# Fitting a helical minibinder to an acidic, aromatic surface

How can a binder cover nonpolar side chains when charged groups lie right beside them? Burying an aromatic ring is generally favorable, but stripping water from a carboxylate is costly unless a polar partner takes its place. Our target, an S-type pyocin domain-containing protein from Serratia, presents both at one site.

Target sequence: MILSGIYGETNAKGKYSGRDYNTDKAGGPIQNLDWRTANIDRAGVDKVKLHTGRFMESPESKVMIDRLEKVLQGKLQAMETDKRFYTHEIRELERYQNLGIKDGEIPENYDEVWNNTHAAPLEDYKIDERTQSLYTPEAEEAYRKAEEGT

Starting minibinder, 91 residues: QKKKKKKKMKKKKKRLMKFAREIKRELGIPPSEQRDLRRNFLIFLRLHPGASLEEQEAILKRLLRNLFLGNEEAYRRAVKLLRRFIEAQKQ

Predicted starting complex, target first:
């Protein structure tokens, strides 16, 4: 066993994510999940908010969360992008929890943990972000504007 | 107080985000990972608001190593930019 606490160690390349990641530090084995069957509800949206709030300011996530709130209010019909974002963020949170990371906690090796738990849900759901975005064009524009303003 | 601490942090954030943009511009971060750089730098600010320049360099260097895993040339160039970023803060 290589010292599994060595930061940056990877042992696989994600078939869909294209990321090098560590399958032993991703919060459990890859599963076969389907984002198309997502039912967006209050409990799930609260989980999305919990997890995205861990990472502080994300203008693209804020746009997507505002969309999810409108879906809950019946003011917006969920699109495929909404379902992918929703399921991805919840699954990422689950993988953080499986690693023993408390809600709101940012571990010392946060870049390694995030990479592994971001890559793995993309494999769980078979999402290639290049063709199946997690963000609407409006959310991507919000990111672009924030990046230009800082 | 609260206002002064917020102003100081806003300045630190602006400086760090400018550095992140320089890395993106000079090295051409792949689109799938462009958000990684910004995310990790924002987390750095949250966890290390009082970091010394030595601590900043060490932590940011680790983050750049992870971002450019498997690309030694990009990493070397990123470290060069990091050293300039740190030196600019000394004066």
């Amino acid at each position: 066993m290589i010292l599994s606490g060595i930061y940056g160690e990877t042992n696989a390349k994600g078939k869909y994510s294209g990321r090098d990641y560590n399958t032993d530090k991703a919060g459990g084995p890859i599963q076969n999940l389907d984002w198309r069957t997502a039912n967006i509800d209050r409990a799930g949206v609260d989980k999305v908010k919990l997890h995205t709030g861990r990472f502080m300011e994300s203008p693209e996530s804020k746009v997507m969360i505002d969309r999810l709130e409108k879906v809950l209010q019946g003011k917006l019909q969920a699109m495929e992008t909404d379902k992918r974002f929703y399921t991805h963020e919840i699954r990422e949170l689950e993988r953080y929890q499986n690693l023993g990371i408390k809600d709101g906690e940012i571990p010392e090796n946060y870049d390694e943990v995030w990479n592994n738990t971001h890559a793995a849900p993309l494999e769980d759901y078979k999402i290639d972000e290049r063709t199946q975005s997690l963000y609407t064009p409006e959310a991507e524009e919000a990111y672009r504007k924030a990046e230009e303003g800082t | 107080q609260k206002k002064k601490k917020k102003k100081k942090m806003k300045k630190k954030k602006k400086r760090l985000m400018k550095f992140a943009r320089e890395i993106k511009r000079e090295l051409g971060i792949p689109p799938s990972e462009q958000r990684d750089l910004r995310r990790n730098f924002l987390i750095f600010l949250r966890l290390h608001p009082g970091a010394s320049l030595e601590e900043q360099e060490a932590i940011l260097k680790r983050l750049l190593r992870n971002l450019f895993l498997g690309n030694e040339e990009a990493y070397r160039r990123a470290v060069k930019l990091l050293r300039r970023f740190i030196e600019a803060q000394k004066q």

Binder helix 2 lies across target F55, M56, I106, Y110 and W114. Helix 1 reaches target E147 and T150, while helix 3 meets target D111. All structures and outcomes here come from computation, not measurement. Each variant is made from the baseline, meaning the best design so far.

## 1. R39L, L47V and N66E

In helix 2, R39 rests against target F55 and W114, and L47 against target I106 and Y110. N66, in helix 3, hydrogen-bonds to target D111. If the binder takes on these replacements, its engagement will likely be severely impaired.

No reliable binding arrangement emerges. Glutamate beside target D111 may be repelled, although the other replacements could also contribute.

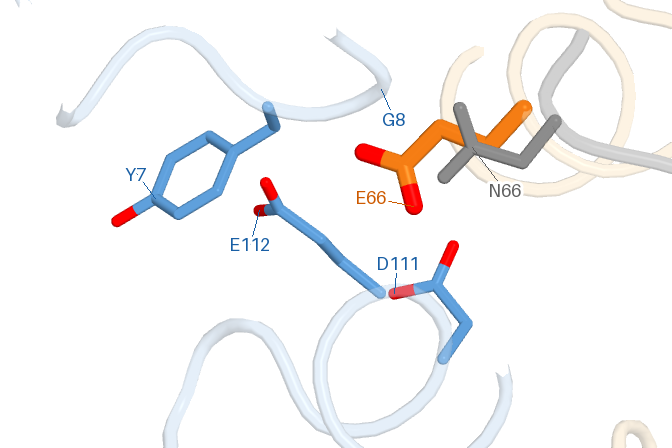
N66E is overlaid on the earlier pose near target D111 and E112, with the old side chain gray, the new one orange and target residues blue. In every panel, a dashed line is a polar contact in that particular model; the discussion ignores those that don't recur across predictions.

## 2. R21Q, L42A and R62K

Binder R21, in helix 1, hydrogen-bonds to target T150, and L42 grazes target M56 and E57. R62, in helix 3, bonds to the target's E108 backbone and pairs with its D111. This binder is predicted to stick far worse than the baseline.

Its placement is uncertain. Lysine keeps arginine's charge, but may lack the reach and hydrogen-bonding geometry to bridge the same partners.

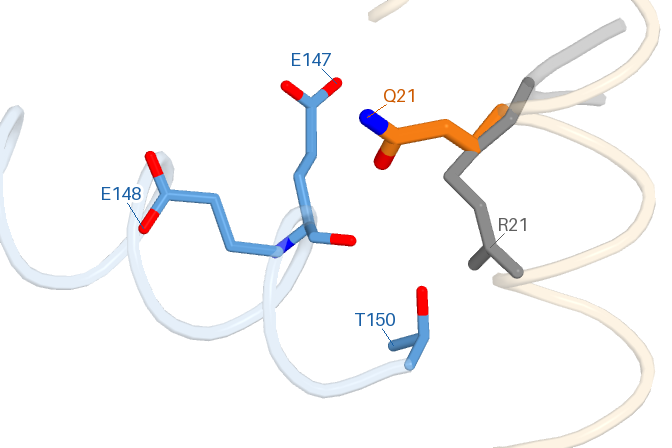
R21Q is shown beside target E147, E148 and T150.

## 3. Q34Y, N40R and R46M

Along helix 2, Q34 brushes target Y143, and N40 lies against target Y110 and D111. R46 bonds to the target's R54 backbone and covers its M56 and I106. In the model, this variant greatly underperforms the baseline.

The complex cannot be placed with confidence. A long arginine at position 40 might crowd the interface despite the acid nearby.

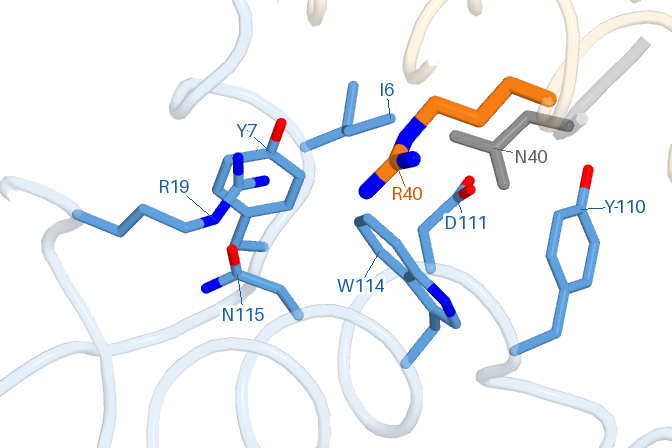
N40R is shown among target Y110, D111 and W114.

## 4. K24R, R46Y and L47M

Binder K24 forms a salt bridge with target E147. R46 contacts target R54, M56 and I106, and L47 meets target I106 and Y110. This variant's predicted engagement remains about steady, so the baseline stays.

R24 has no lasting partner and Y46 loses the backbone bond, but Y46 and M47 preserve the packing, and binder D36 gains target Y7. The lost polar contacts may be dispensable here, or offset by packing.

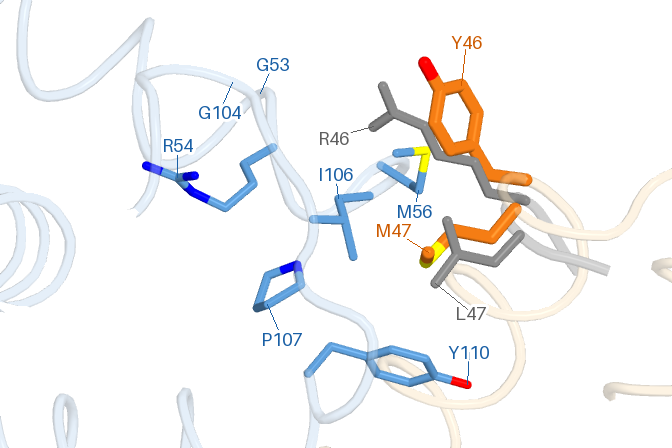
L47M and R46Y are shown near target M56, I106 and Y110.

## 5. R35Q, N40H and N66R

Binder R35 leans on target Y143, N40 adjoins target Y110 and D111, and N66 bonds to that same aspartate. With these replacements, engagement is expected to be greatly impaired.

No dependable pose results. Larger residues at 40 and 66 may crowd target D111, and removing R35 reduces positive charge near an acidic patch.

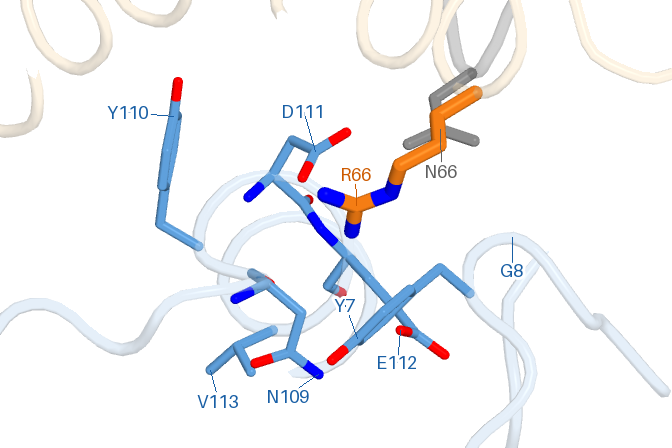
N66R is overlaid on the earlier pose near target Y7, D111 and E112.

## 6. M17Q, R21E and R62W

Binder M17 and R21 both contact target T150, while R62 links target E108 and D111. The binder bearing these replacements is computed to stick much less well than the baseline.

The model settles on no clear arrangement. Reversing one positive charge and removing another plausibly suits this acidic surface poorly.

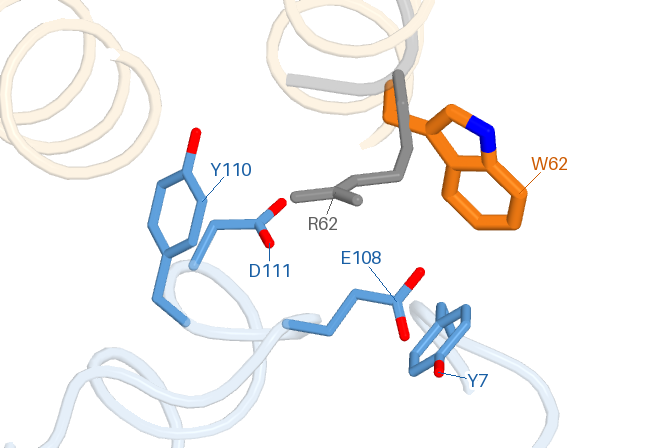
R62W is overlaid on the earlier pose beside target E108, Y110 and D111.

## 7. P31Q, I43M and L47K

In helix 2, P31 has no stable contact, while I43 and L47 both touch target I106 and Y110. This binder is predicted to outperform the baseline by a wide margin, and all three replacements carry forward.

Q31 hydrogen-bonds to target E140 and rests on target Y143. M43 extends its packing to target F55 and W114. K47 lies along target I106, P107 and E108, bonding to the I106 backbone. Binder M17 also gains contacts, though K13 loses its salt bridge to target E57.

Flexible methionine probably fits the aromatic cluster better, while lysine offers both a nonpolar stem and a polar tip. No single replacement can take the credit.

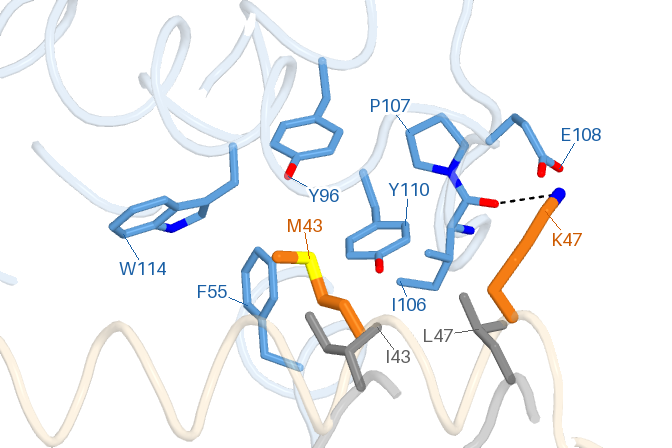
I43M and L47K are shown with target F55, I106, E108, Y110 and W114.

## 8. R39K, L42N and L67F

Binder R39 touches target F55 and W114, L42 now touches target M56, and L67 in helix 3 lacks a steady partner. Modelled engagement intensifies, and this variant becomes the baseline.

K39 keeps the packing, F67 has no steady contact, and N42 hydrogen-bonds to the target's F55 backbone while touching its F55 and M56. Satisfying that backbone group may help, as may new links from binder R21 to target E147 and binder H48 to target Y110.

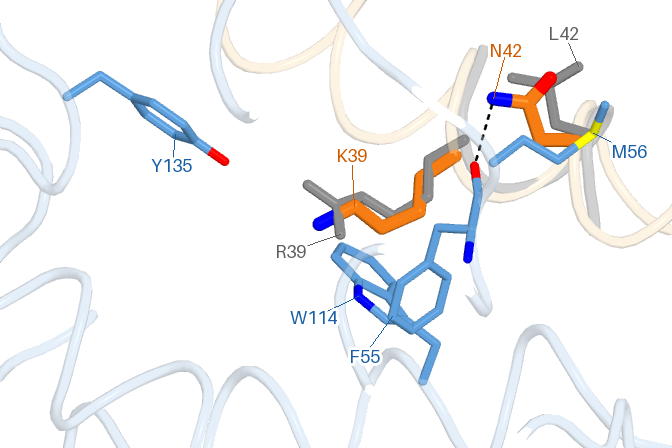
R39K and L42N are shown near target F55, M56 and W114.

## 9. R35Q, D36E and I59L

Binder R35 now forms salt bridges with target E60 and E140. D36 pairs with target R19 and touches target W114, while I59 skims target Y110. If the binder adopts these replacements, its engagement will likely be impaired.

The pose shifts. E36 retains its partners and adds target Y7, and L59 stays peripheral. Q35 hydrogen-bonds to target E60 but cannot form salt bridges, a plausible source of the loss.

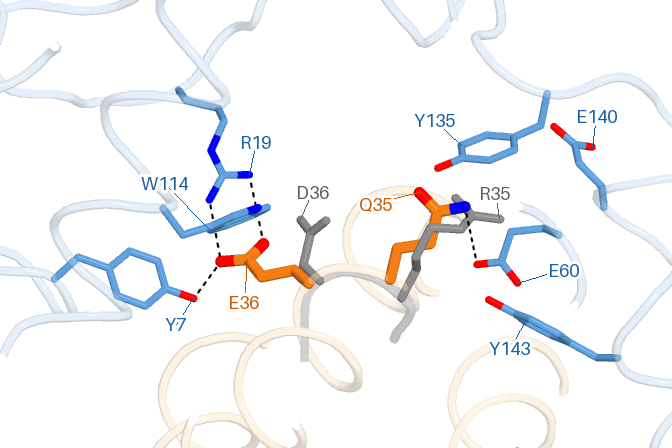
R35Q and D36E are shown with target R19, E60, W114 and E140.

## 10. Q31E, F44P and K47P

Binder Q31 bonds to target E140, F44 rests on target Y110, and K47 engages target I106, E108 and Y110. This binder is expected to stick far worse than the baseline.

No trustworthy pose remains. Proline lacks the backbone hydrogen a helix needs, so helix 2 may distort, and E31 may repel target E140.

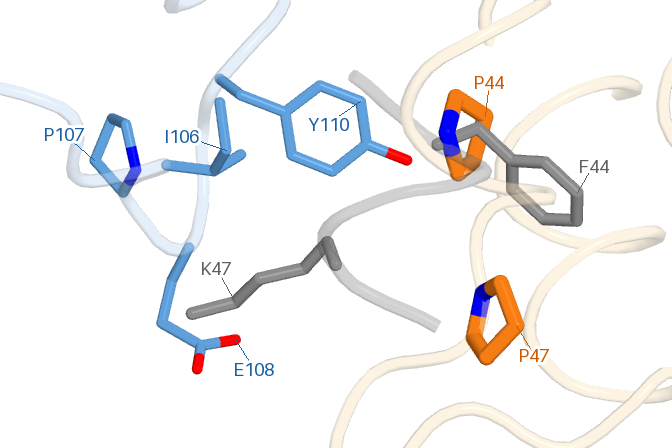
K47P and F44P are overlaid on the earlier pose near target I106, E108 and Y110.

## 11. R35N, F44Q and A58N

Binder R35 pairs with target E60 and E140, F44 touches target Y110, and A58 has no regular partner. The variant greatly underperforms the baseline in the prediction.

In a shifted pose, N35 bonds to target S58 and Q44 to target D111, while N58 stays unengaged. These bonds apparently cannot repay the lost salt bridges and aromatic packing.

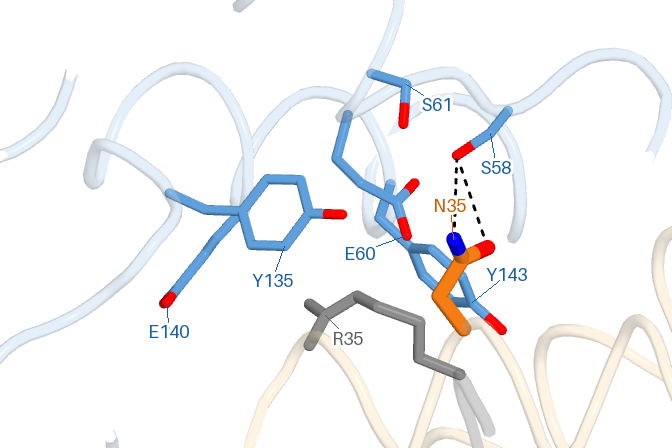
R35N is shown near target S58, E60 and E140.

## 12. R46N, R62F and N66Q

Binder R46 bonds to the target backbone at R54 and G104, while binder R62 and N66 both hold target D111. This variant's computed engagement fades sharply.

N46 keeps its packing and the bond to target R54, but loses target G104. F62 and Q66 scarcely reach target D111, so depriving that carboxylate of polar partners is a likely cost.

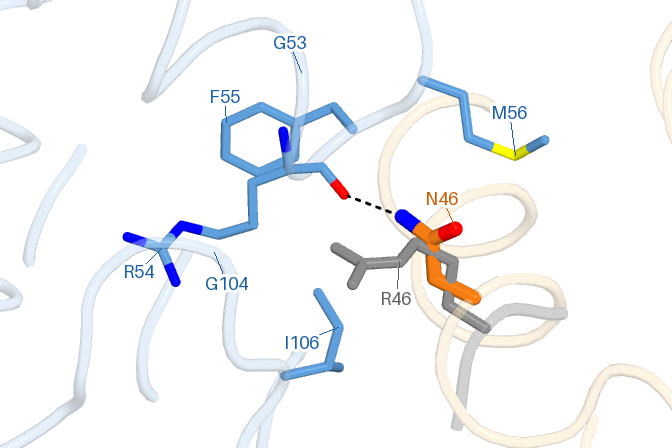
R46N is shown with target R54, M56, G104 and I106.

## 13. N40H, N42T and R46W

Binder N40 touches target D111, N42 bonds to the target's F55 backbone, and R46 to its R54 and G104 backbone. With these replacements, engagement is predicted to be impaired.

H40 adds target W114, T42 keeps the same partners, and W46 loses only target G104. Since most contacts survive and others appear, they do not clearly explain the decline.

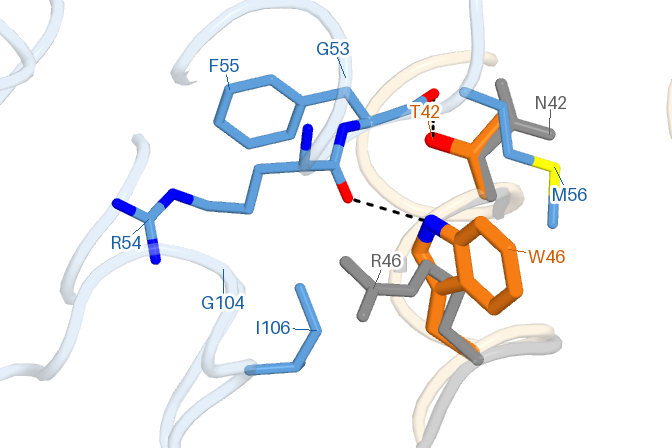
R46W and N42T are shown near target R54, F55, M56 and G104.

## 14. N42L, K47Y and R62V

Binder N42 and K47 bond to the target backbone at F55 and I106, respectively. K47 also pairs with target E108, and R62 with target D111. The modelled binder sticks far worse than the baseline.

L42 and Y47 offer only packing, and V62 loses steady contact. Nonpolar contact alone seems a poor substitute for these polar links.

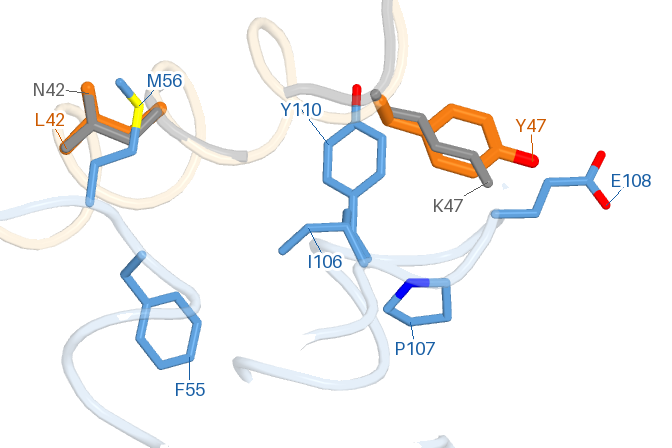
K47Y and N42L are shown beside target F55, M56, I106 and E108.

## 15. D36N, N40L and L63V

Binder D36 pairs with target R19 and touches target W114. N40 meets target D111, and L63 in helix 3 meets target Y110 and D111. This binder is predicted to outperform the baseline, and its replacements carry forward.

N36 gives up the salt bridge, but binder E33 now pairs with target R19. L40 covers target W114 as well as D111, and V63 keeps its partners. Leucine may suit the indole ring, yet histidine also reached it in variant 13, so that contact alone does not ensure a gain.

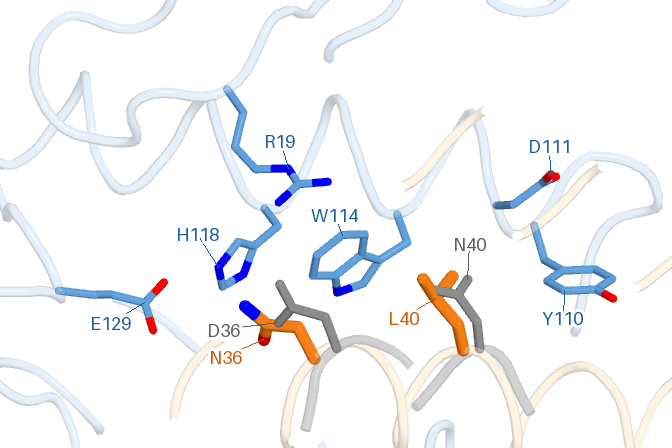
N40L and D36N are shown with target R19, D111 and W114.

## 16. N42L, R62M and L69I

Binder N42 bonds to the target's F55 backbone, and R62 engages target Y7, E108 and D111. L69, in a loop, only grazes the target. The variant's engagement likely fades.

I69 settles against target G8, T10 and D20, but L42 keeps only target M56, and M62 only target Y7. Binder H48 also releases target Y110. As in variant 14, lost polar bonds probably outweigh the packing.

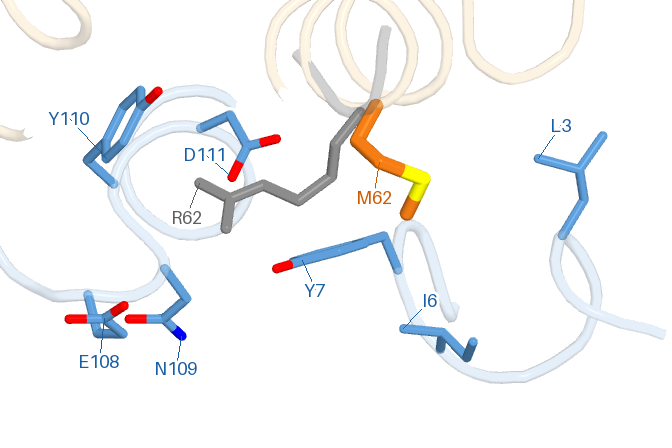
R62M is shown near target Y7, E108 and D111.

## 17. K18Y, Q34M and F44V

Binder K18 has no lasting contact, Q34 now hydrogen-bonds to target Y143 and E147, and F44 only brushes target Y110. If the binder takes on these replacements, its engagement is expected to be impaired.

The pose shifts, with Y18 touching target T150 and V44 touching target Y110. M34 loses the hydrogen bonds, and binder R21 and R38 lose their salt bridges to target E147, although K24 gains one. Disrupting this network may explain the decline.

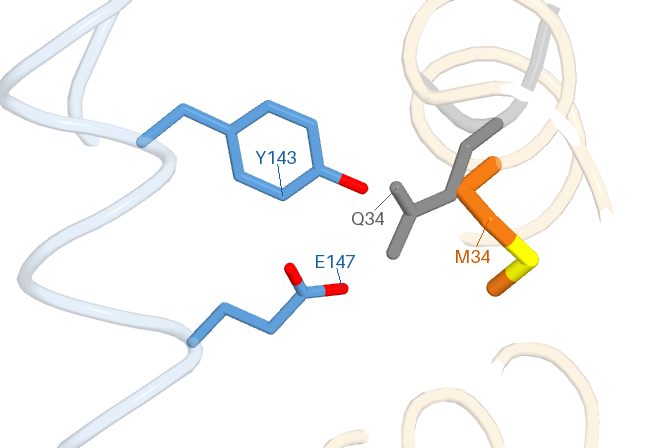
Q34M is shown beside target Y143 and E147.

## What the target asks of a binder

Variant 15 is the best design overall, predicted to bind far better than the start. It carries P31Q, D36N, R39K, N40L, L42N, I43M, L47K, L63V and L67F.

Final sequence: QKKKKKKKMKKKKKRLMKFAREIKRELGIPQSEQRNLRKLFNMFLRKHPGASLEEQEAILKRVLRNFFLGNEEAYRRAVKLLRRFIEAQKQ

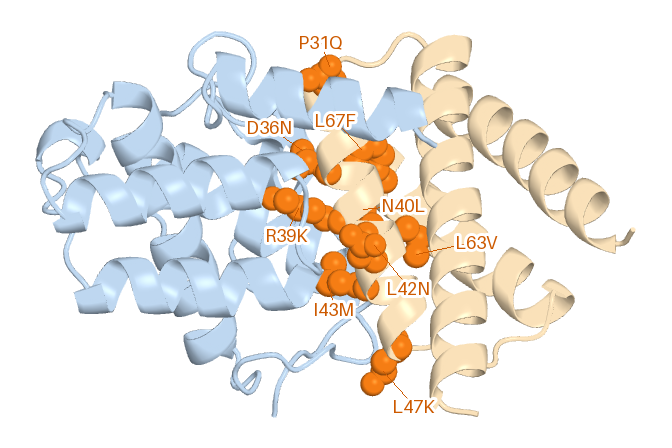
The final complex shows the target in pale blue and the binder in pale orange, with side chains that differ from the start as orange spheres.

The predictions favor a nonpolar center on helix 2, with methionine at 43 among target F55, I106, Y110 and W114, and leucine at 40 beside it. Around this center, they favor side chains that both pack and bond to the target backbone: binder N42, R46 and K47. Tyrosine at 46 appears tolerable in the starting design.

Farther out, the predictions favor positive charges and amides facing the target's acids. Binder R35 serves target E60 and E140, with Q31 also bonding to the latter. Binder R21, Q34 and R38 surround target E147, and binder R62 holds target D111, with N66 alongside.

They disfavor replacing binder R35 or R62, trading polar bonds for packing at 34 or 42, putting glutamate beside target acids, and introducing proline within helix 2. Because the replacements come in groups, each of these preferences remains an inference.